User: The target is a DUF1652 domain-containing protein from Pseudomonas.

Target sequence: MLSTLELRHLIESAFLPLSCECRIDPGGSLHAQIFEPVTGRVELLVTGIPASSLSGNLAITKLIGDIRHDLKATHERRGLQRIR

Starting antibody Fv, with chains H: and L: each numbered sequentially: VH: QVQLVQSGAEVKKPGASVKVSCKAFGYNFTYFLIHWVRQAPGQGLEWVGWILPLLGDTNYAQKFQGRVTMTRDTSISTAYMELSRLRSDDTAVYYCARALPKYMELDIWGQGTMVTVSS VL: DIQMTQSPSSVSASVGDRVTIACRASESVSNYLNWYQQRPGKAPQLLIYAADKLESGVPSRFSGSGSGTDFTLTINSLQPEDFATYYCQQTVRNTLTFGGGTKLEIK

This is the structural model for those sequences.
């Protein structure tokens, strides 16, 4: 089973050159804020992902892929802030 | 003990390719970036690129784009760097290093692999 | 790409001296700057990350400071083992860059 620390490290590595700050709340939900590291501009906010749903490399890979897709869509819309 | 162990020294002719390996011990290889950094004799450090082992994603310094390929085999916790169309100015020690994610600090380094390119 | 300029390129000093090494980035890197020590014939070792945070096991005589474009590494009361080459590294962009290095030699 992937530790909370390992899961956070992996997710935070996946969106370079953008920074990611990832946390898991007491209720077991994962939240990730993806931002430009120099300006602090938030590019995407992901909330409410059950950490229990990320129980293997395939599930984590799918989540990363979905977030990357959303980041690309946000960039193409000129960075309008529509992030939850 | 966390460590990275690299393959042995290589001597190559111009135009050839070299593939350097980097085996990880004592930590979960799949979840941390591996960077490759080289150092020509008497010179400073030069970043070559990184790979994220879980996904196989890579990013290469522009200088090496088109000549470098980074791969991995997660079943043996090993990263690889292959550099093609070698030139004499590719002569260097090549290091692999593990990066931690937030500040990408290279906290664990391999011992280095000397690659010599000479006619 | 962000250029990293280190100065001086070399410095001669004696055991017990205080030495300061500078690193300047061509554009802001915030606090995303790391320092490494490399002894002759050895791989580099991490000293400082995030501009001013000491890596575990690094002696307190090492300190880092700065933010944005101007950074310094300070070594108080040099020891014989500190004679090495020191590198800064920015980590903000995909194209990570090192400074040119500062060689610290015994006087």

Advisor: All structures and binding outcomes here are computer predictions, not measurements.

User: What happens with H:Asp57 to Trp together with L:Tyr32 to Trp?

Advisor: In the starting design, our template, H:Asp57 forms a salt bridge with target Arg68, and L:Tyr32 rests against target Pro37. The mutant is computed to be strongly unfavorable and has no reliable pose. Lost charge pairing and added bulk are plausible causes, but the two substitutions cannot be judged separately.

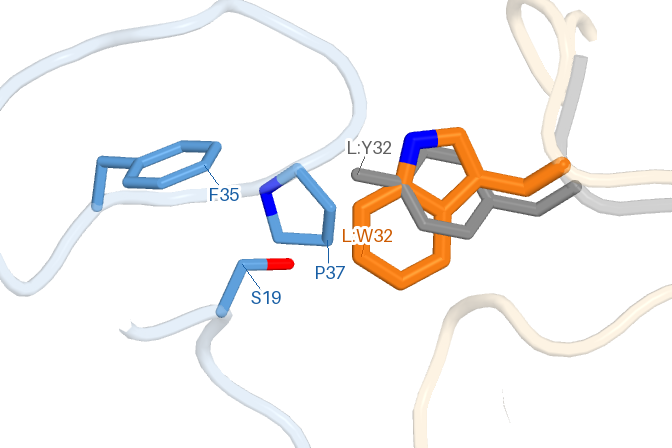
L:Tyr32 to Trp near target Ser19, Phe35 and Pro37, with the old side chain gray, the new one orange and target residues blue. Each close-up shows one of several predicted models, with close polar atoms joined by dashes; the discussion ignores those that don't recur across predictions.

User: What about L:Asn94 to Asp?

Advisor: L:Asn94 lies against target Pro17, in a loop. This substitution is computed to be unfavorable, and its contacts are uncertain. Since Asp is about the size of Asn, the trouble may be a charge beside a nonpolar surface.

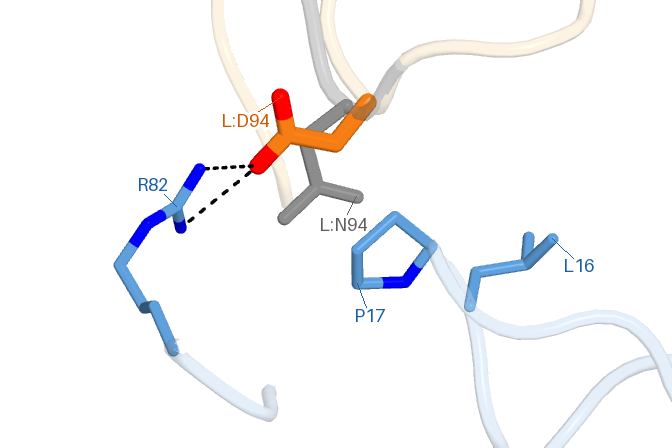
L:Asn94 to Asp, with target Leu16, Pro17 and Arg82.

User: And L:Asn94 to Glu?

Advisor: Replacing the same neighbor of target Pro17 with a longer acid is also computed to be unfavorable. No dependable pose emerges, but extra reach apparently does not make a negative charge acceptable here.

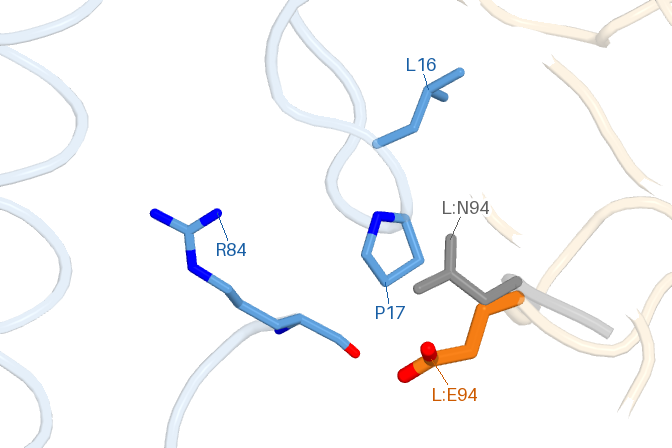
L:Asn94 to Glu, with target Leu16, Pro17 and Arg84.

User: How does L:Asn94 to Trp fare?

Advisor: The small amide beside target Pro17 becomes a large ring system, a change computed to be highly unfavorable. The binder cannot be placed with confidence. Aromatic rings often stack well on proline, so the result suggests there is too little room.

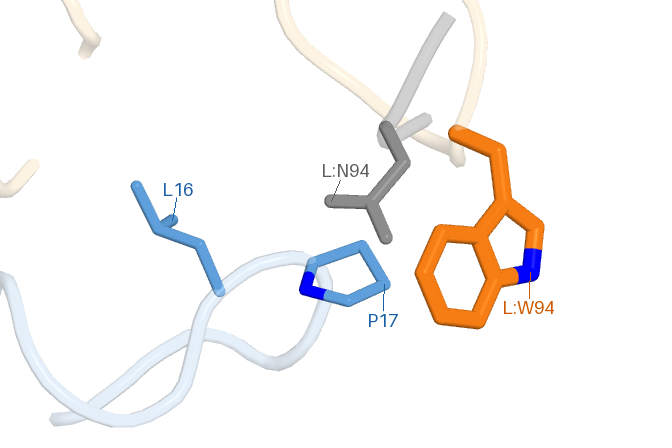
L:Asn94 to Trp beside target Leu16 and Pro17.

User: What does L:Arg93 to Lys do?

Advisor: L:Arg93, in CDR-L3, makes a salt bridge with target Glu36. Lys is computed to be unfavorable, leaving the pose uncertain. Positive charge alone seems insufficient, and the reach or broad hydrogen-bonding tip of Arg may matter.

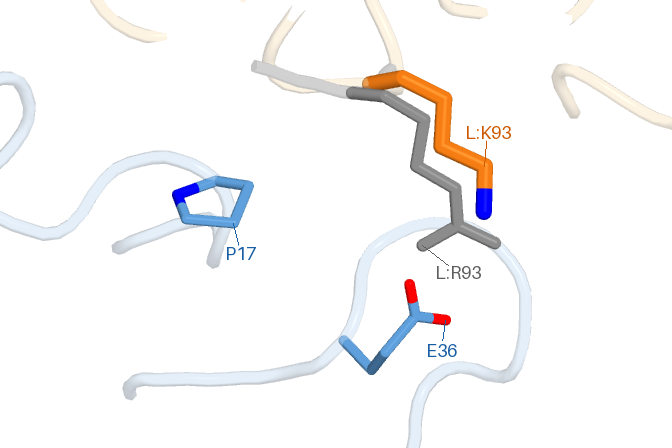
L:Arg93 to Lys, with target Pro17 and Glu36.

User: Suppose H:Leu33 to Ala is combined with L:Tyr32 to Ser.

Advisor: H:Leu33 grazes target Ser13 and Leu16, while L:Tyr32 leans on target Pro37. Together the substitutions are computed to be very unfavorable, with no trustworthy structure. Shrinking both side chains probably removes packing, though the share of each is unknown.

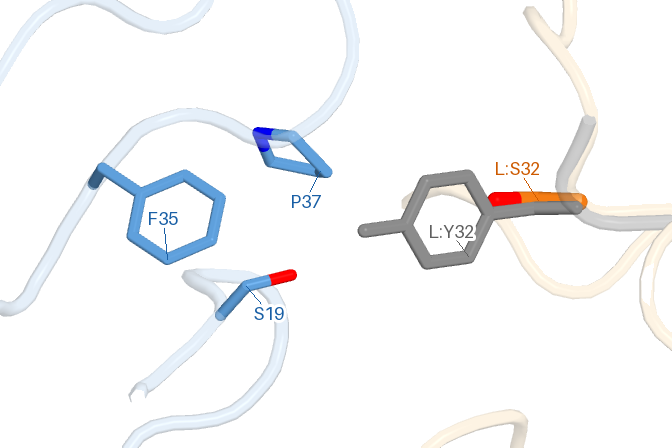
L:Tyr32 to Ser, overlaid on the template's pose, with target Ser19, Phe35 and Pro37.

User: What about L:Arg93 to Ile?

Advisor: This removes the charged partner of target Glu36 and is computed to be unfavorable. The new contacts are unresolved, but Ile cannot form a salt bridge. Taken with the Lys mutant, this points to a preference for Arg itself.

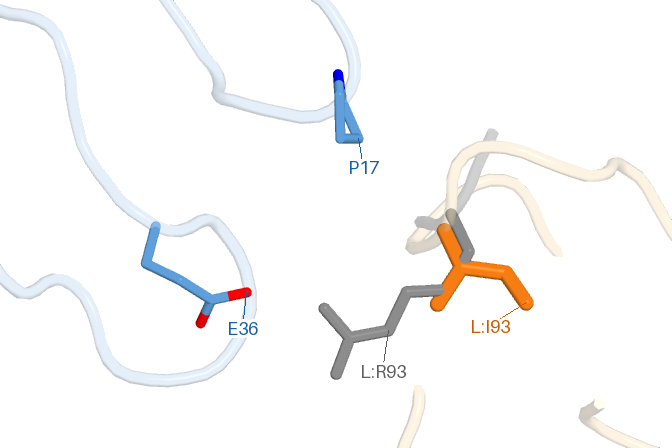
L:Arg93 to Ile near target Pro17 and Glu36.

User: And H:Met104 to Phe?

Advisor: H:Met104, in CDR-H3, sits against target Leu16. Phe is computed to be unfavorable and yields no clear binding arrangement. Both side chains are hydrophobic, so flexible Met may fit a space that a rigid ring cannot.

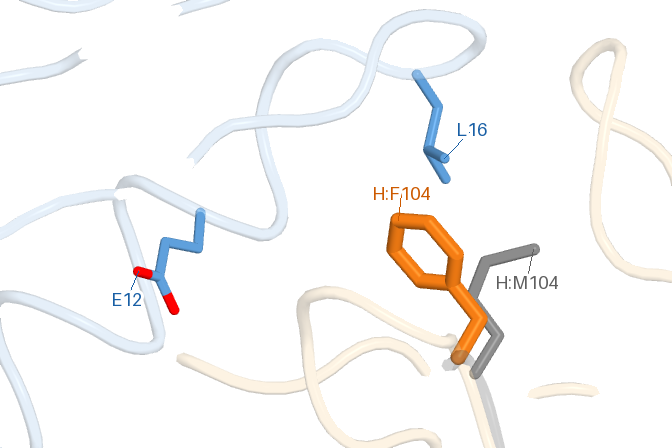
H:Met104 to Phe, with target Glu12 and Leu16.

User: What comes of L:Ser30 to Thr plus L:Tyr32 to Asp?

Advisor: Both CDR-L1 residues meet target Pro37, the Ser faintly and the Tyr closely. The pair is computed to be strongly unfavorable, without a credible pose. Every mutant lacking L:Tyr32 so far fares badly, which suggests its ring suits the proline, but each also carries another substitution.

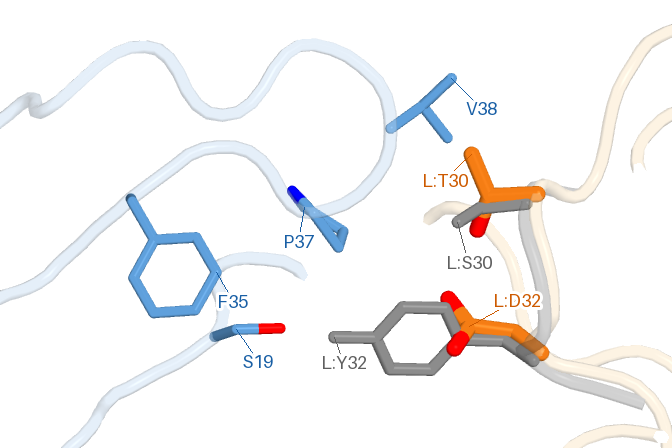
L:Tyr32 to Asp and L:Ser30 to Thr, overlaid on the template's pose, with target Ser19, Phe35, Pro37 and Val38.

User: How about H:Lys102 to Arg?

Advisor: H:Lys102 only brushes target Glu21. The substitution is computed to be favorable, and this mutant becomes the template. H:Arg102 lies along target Glu21 and forms salt bridges with it and with target Glu12, although it also approaches the positive target Arg8. In this version of the loop, Arg probably spans the acidic patch well enough to outweigh that repulsion.

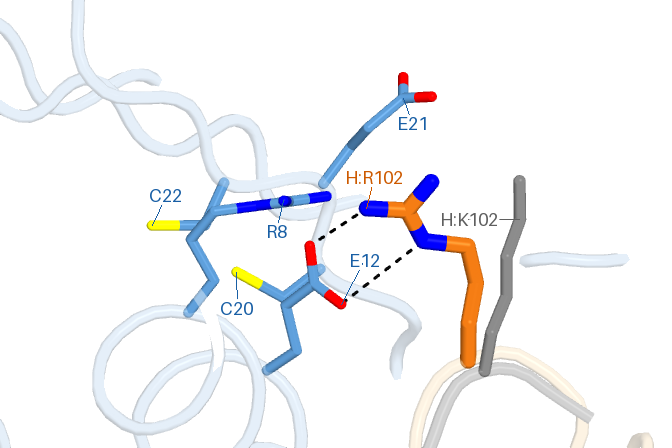
H:Lys102 to Arg among target Arg8, Glu12, Cys20, Glu21 and Cys22.

User: What does L:Leu96 to Ala do on that template?

Advisor: L:Leu96 has no consistent contact with the target. Shortening it is computed to be highly unfavorable, and the pose becomes unreliable. Target contacts do not explain this. The Leu may support the binding loops where the heavy and light chains meet.

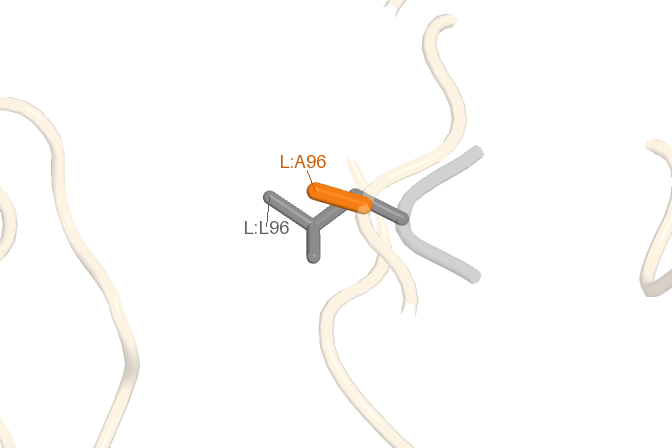
L:Leu96 to Ala, with no target residue close enough to be drawn.

User: And H:Asp57 to Thr?

Advisor: H:Asp57 pairs with Arg68 on a target helix. The mutant is computed to be unfavorable. Thr hardly reaches that Arg, while H:Leu52 gains packing against target Leu10 and Ser13. The added packing seems not to repay the lost salt bridge.

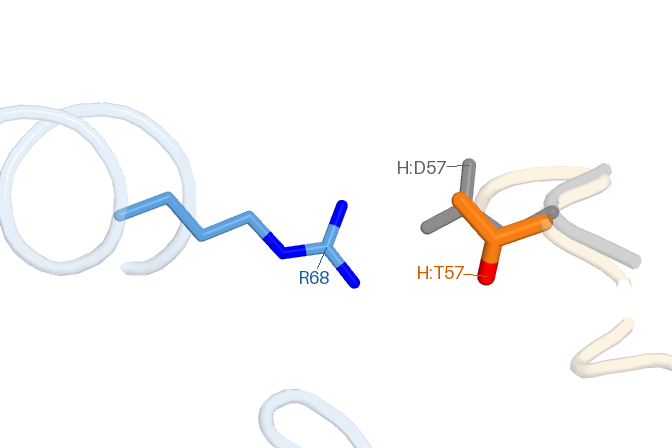
H:Asp57 to Thr beside target Arg68.

User: What about H:Asp57 to Glu with H:Leu100 to Asn?

Advisor: In the template, H:Asp57 bridges to target Arg68 and H:Leu100 lightly touches target His9. This combination is computed to be unfavorable. Yet Glu keeps the salt bridge, Asn hydrogen-bonds to target His9, and H:Arg102 is no longer close to target Arg8. These contacts do not account for the decline, and neither substitution can be singled out.

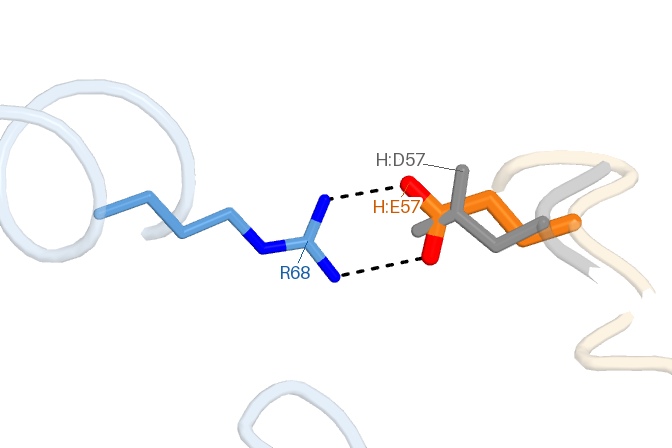
H:Asp57 to Glu beside target Arg68.

User: How do H:Leu55 to Glu and L:Asn94 to His fare together?

Advisor: H:Leu55 nestles against Thr61 and Ile64 on a target helix, and L:Asn94 adjoins target Pro17. The outcome is computed to be very unfavorable, with no settled pose. A charge on that largely nonpolar helix patch is probably costly, and His may also crowd the proline.

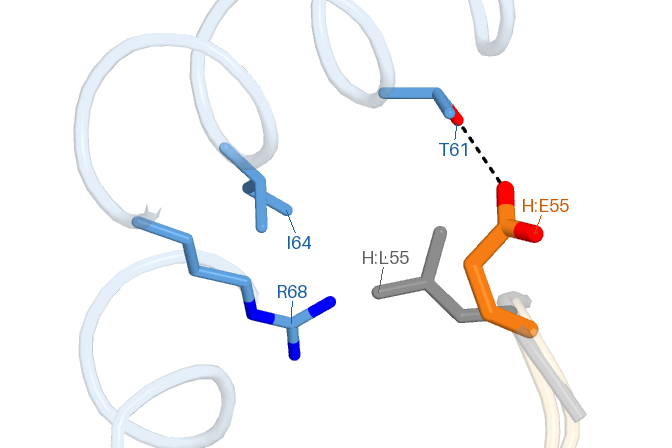
H:Leu55 to Glu, with target Thr61, Ile64 and Arg68.

User: What happens with L:Val92 to Ala?

Advisor: In the current template, L:Val92 presses against target Val38. Trimming it is computed to be unfavorable. Ala only skims target Pro37 and Val38, though H:Leu100 gains packing on target His9. The branched side chain likely provides hydrophobic contact that a lone methyl group cannot.

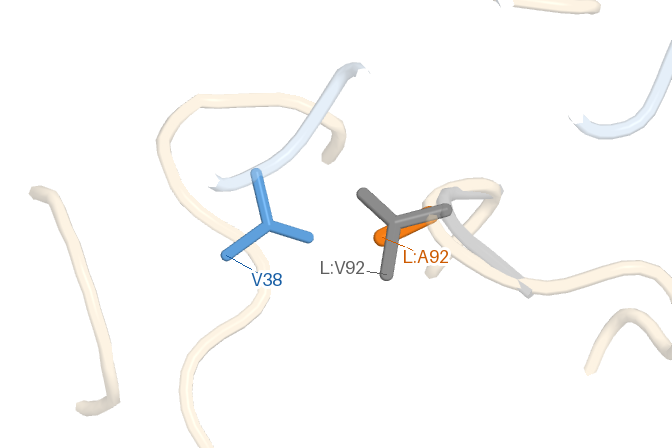
L:Val92 to Ala next to target Val38.

User: And H:Pro101 to Gly?

Advisor: H:Pro101 rests on His9, Glu12 and Ser13 of a target helix. Gly is computed to be strongly favorable and joins H:Arg102 in the template. The backbone at H:Gly101 now hydrogen-bonds to target His9. New packing appears between H:Phe32 and target Glu6, H:Leu100 and target His9, and L:Tyr32 and target Ser19. H:Arg102 loses its salt bridge with target Glu12, but also its closeness to target Arg8. Removing the rigid ring may let CDR-H3 settle against the helix and bring neighboring loops closer.

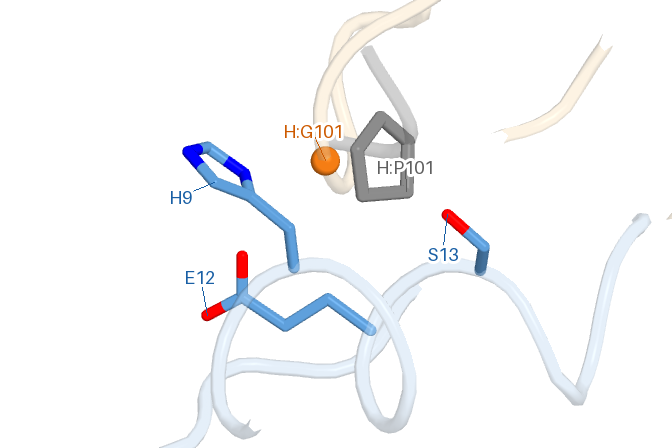
H:Pro101 to Gly, with target His9, Glu12 and Ser13.

User: What about H:Asn28 to Gly along with L:Asn94 to Gly?

Advisor: H:Asn28 makes marginal contact with target Glu6, and L:Asn94 still lies against target Pro17. The pair is computed to be favorable, so both enter the template. H:Gly28 makes a backbone hydrogen bond to target Glu6, while L:Gly94 just grazes target Leu16. Packing is gained by H:Leu52 on target Leu10, L:Val92 on target Pro37, and L:Arg93 on target Pro17. Gly may give CDR-L3 room to adjust, consistent with the poor results for larger residues there, but either substitution could be responsible.

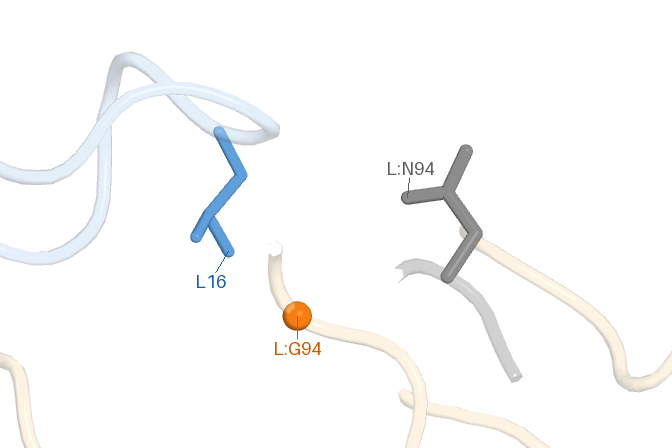
L:Asn94 to Gly near target Leu16, with the previous binder overlaid on the new pose.

User: What does H:Arg102 to Lys do in this setting?

Advisor: Here H:Arg102 packs against target Glu12, Glu21 and Phe35, with a backbone hydrogen bond to Glu12 and a salt bridge to Glu21. Lys is computed to be roughly neutral, so the template keeps Arg. The Lys retains the Glu21 bridge and the Phe35 packing, and L:Ser30 gains a hydrogen bond to the backbone of target Pro37. Arg's earlier advantage may depend on the surrounding loop, since it no longer forms a salt bridge with target Glu12 and Lys now reaches target Glu21.

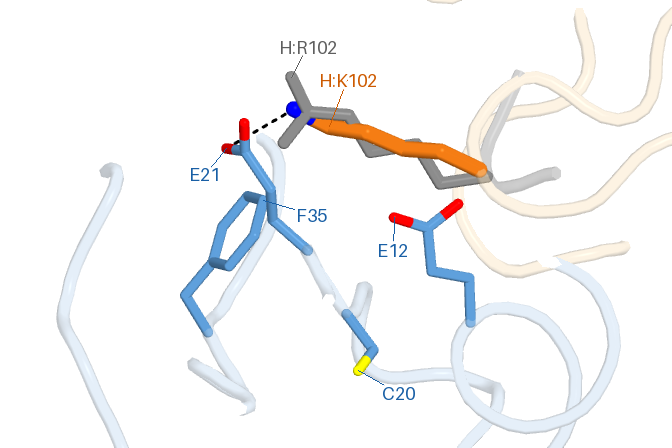
H:Arg102 to Lys, with target Glu12, Cys20, Glu21 and Phe35.

User: Which design ranks highest overall?

Advisor: It is the template carrying H:Asn28 to Gly, H:Pro101 to Gly, H:Lys102 to Arg and L:Asn94 to Gly. It is computed to be far more favorable than the start, and its interface is predicted with confidence.

Its sequence: VH: QVQLVQSGAEVKKPGASVKVSCKAFGYGFTYFLIHWVRQAPGQGLEWVGWILPLLGDTNYAQKFQGRVTMTRDTSISTAYMELSRLRSDDTAVYYCARALGRYMELDIWGQGTMVTVSS VL: DIQMTQSPSSVSASVGDRVTIACRASESVSNYLNWYQQRPGKAPQLLIYAADKLESGVPSRFSGSGSGTDFTLTINSLQPEDFATYYCQQTVRGTLTFGGGTKLEIK

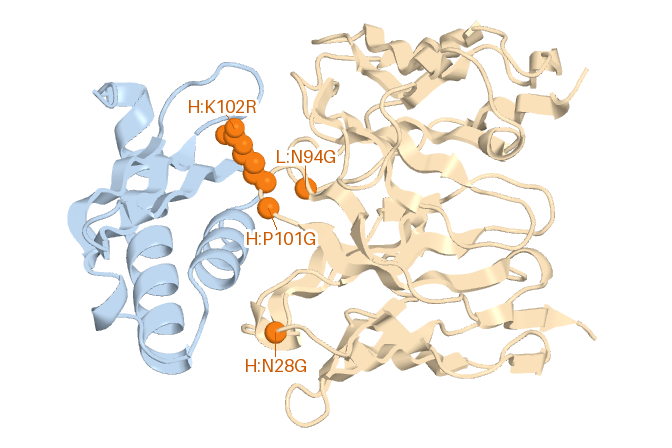
The whole final complex, with the target pale blue, the binder pale orange and side chains that differ from the start as orange spheres.

User: What does this target want from a binder?

Advisor: The predictions favor aromatic and aliphatic side chains over the target's helices. H:Tyr31 and H:Phe32 cover the area around target Glu6, His9 and Leu10, with the Tyr hydrogen-bonding to target Asn57. H:Leu52 and H:Leu54 also meet target Leu10, and H:Trp50 meets the loop residue Leu16. Those roles come from the modelled structure alone. Results for mutants support flexible H:Met104 on target Leu16 and branched L:Val92 by target Pro37 and Val38. Paired substitutions suggest, less firmly, keeping H:Leu55 on target Thr61 and Ile64, H:Leu33 on target Ser13, and L:Tyr32 on target Pro37.

Around this packing, the predictions favor matched charges: H:Asp57 for target Arg68, L:Arg93 for target Glu36, and H:Arg102 for target Glu21, where Lys does about as well in the final design. They also favor Gly at H:101, whose backbone engages target His9, and Gly at H:28 and L:94 as a pair. They argue against acidic or bulky residues at L:94, Phe at H:104, Lys or Ile at L:93, and Thr at H:57. They also disfavor trimming L:Val92 or L:Leu96, even though the latter makes no steady contact with the target.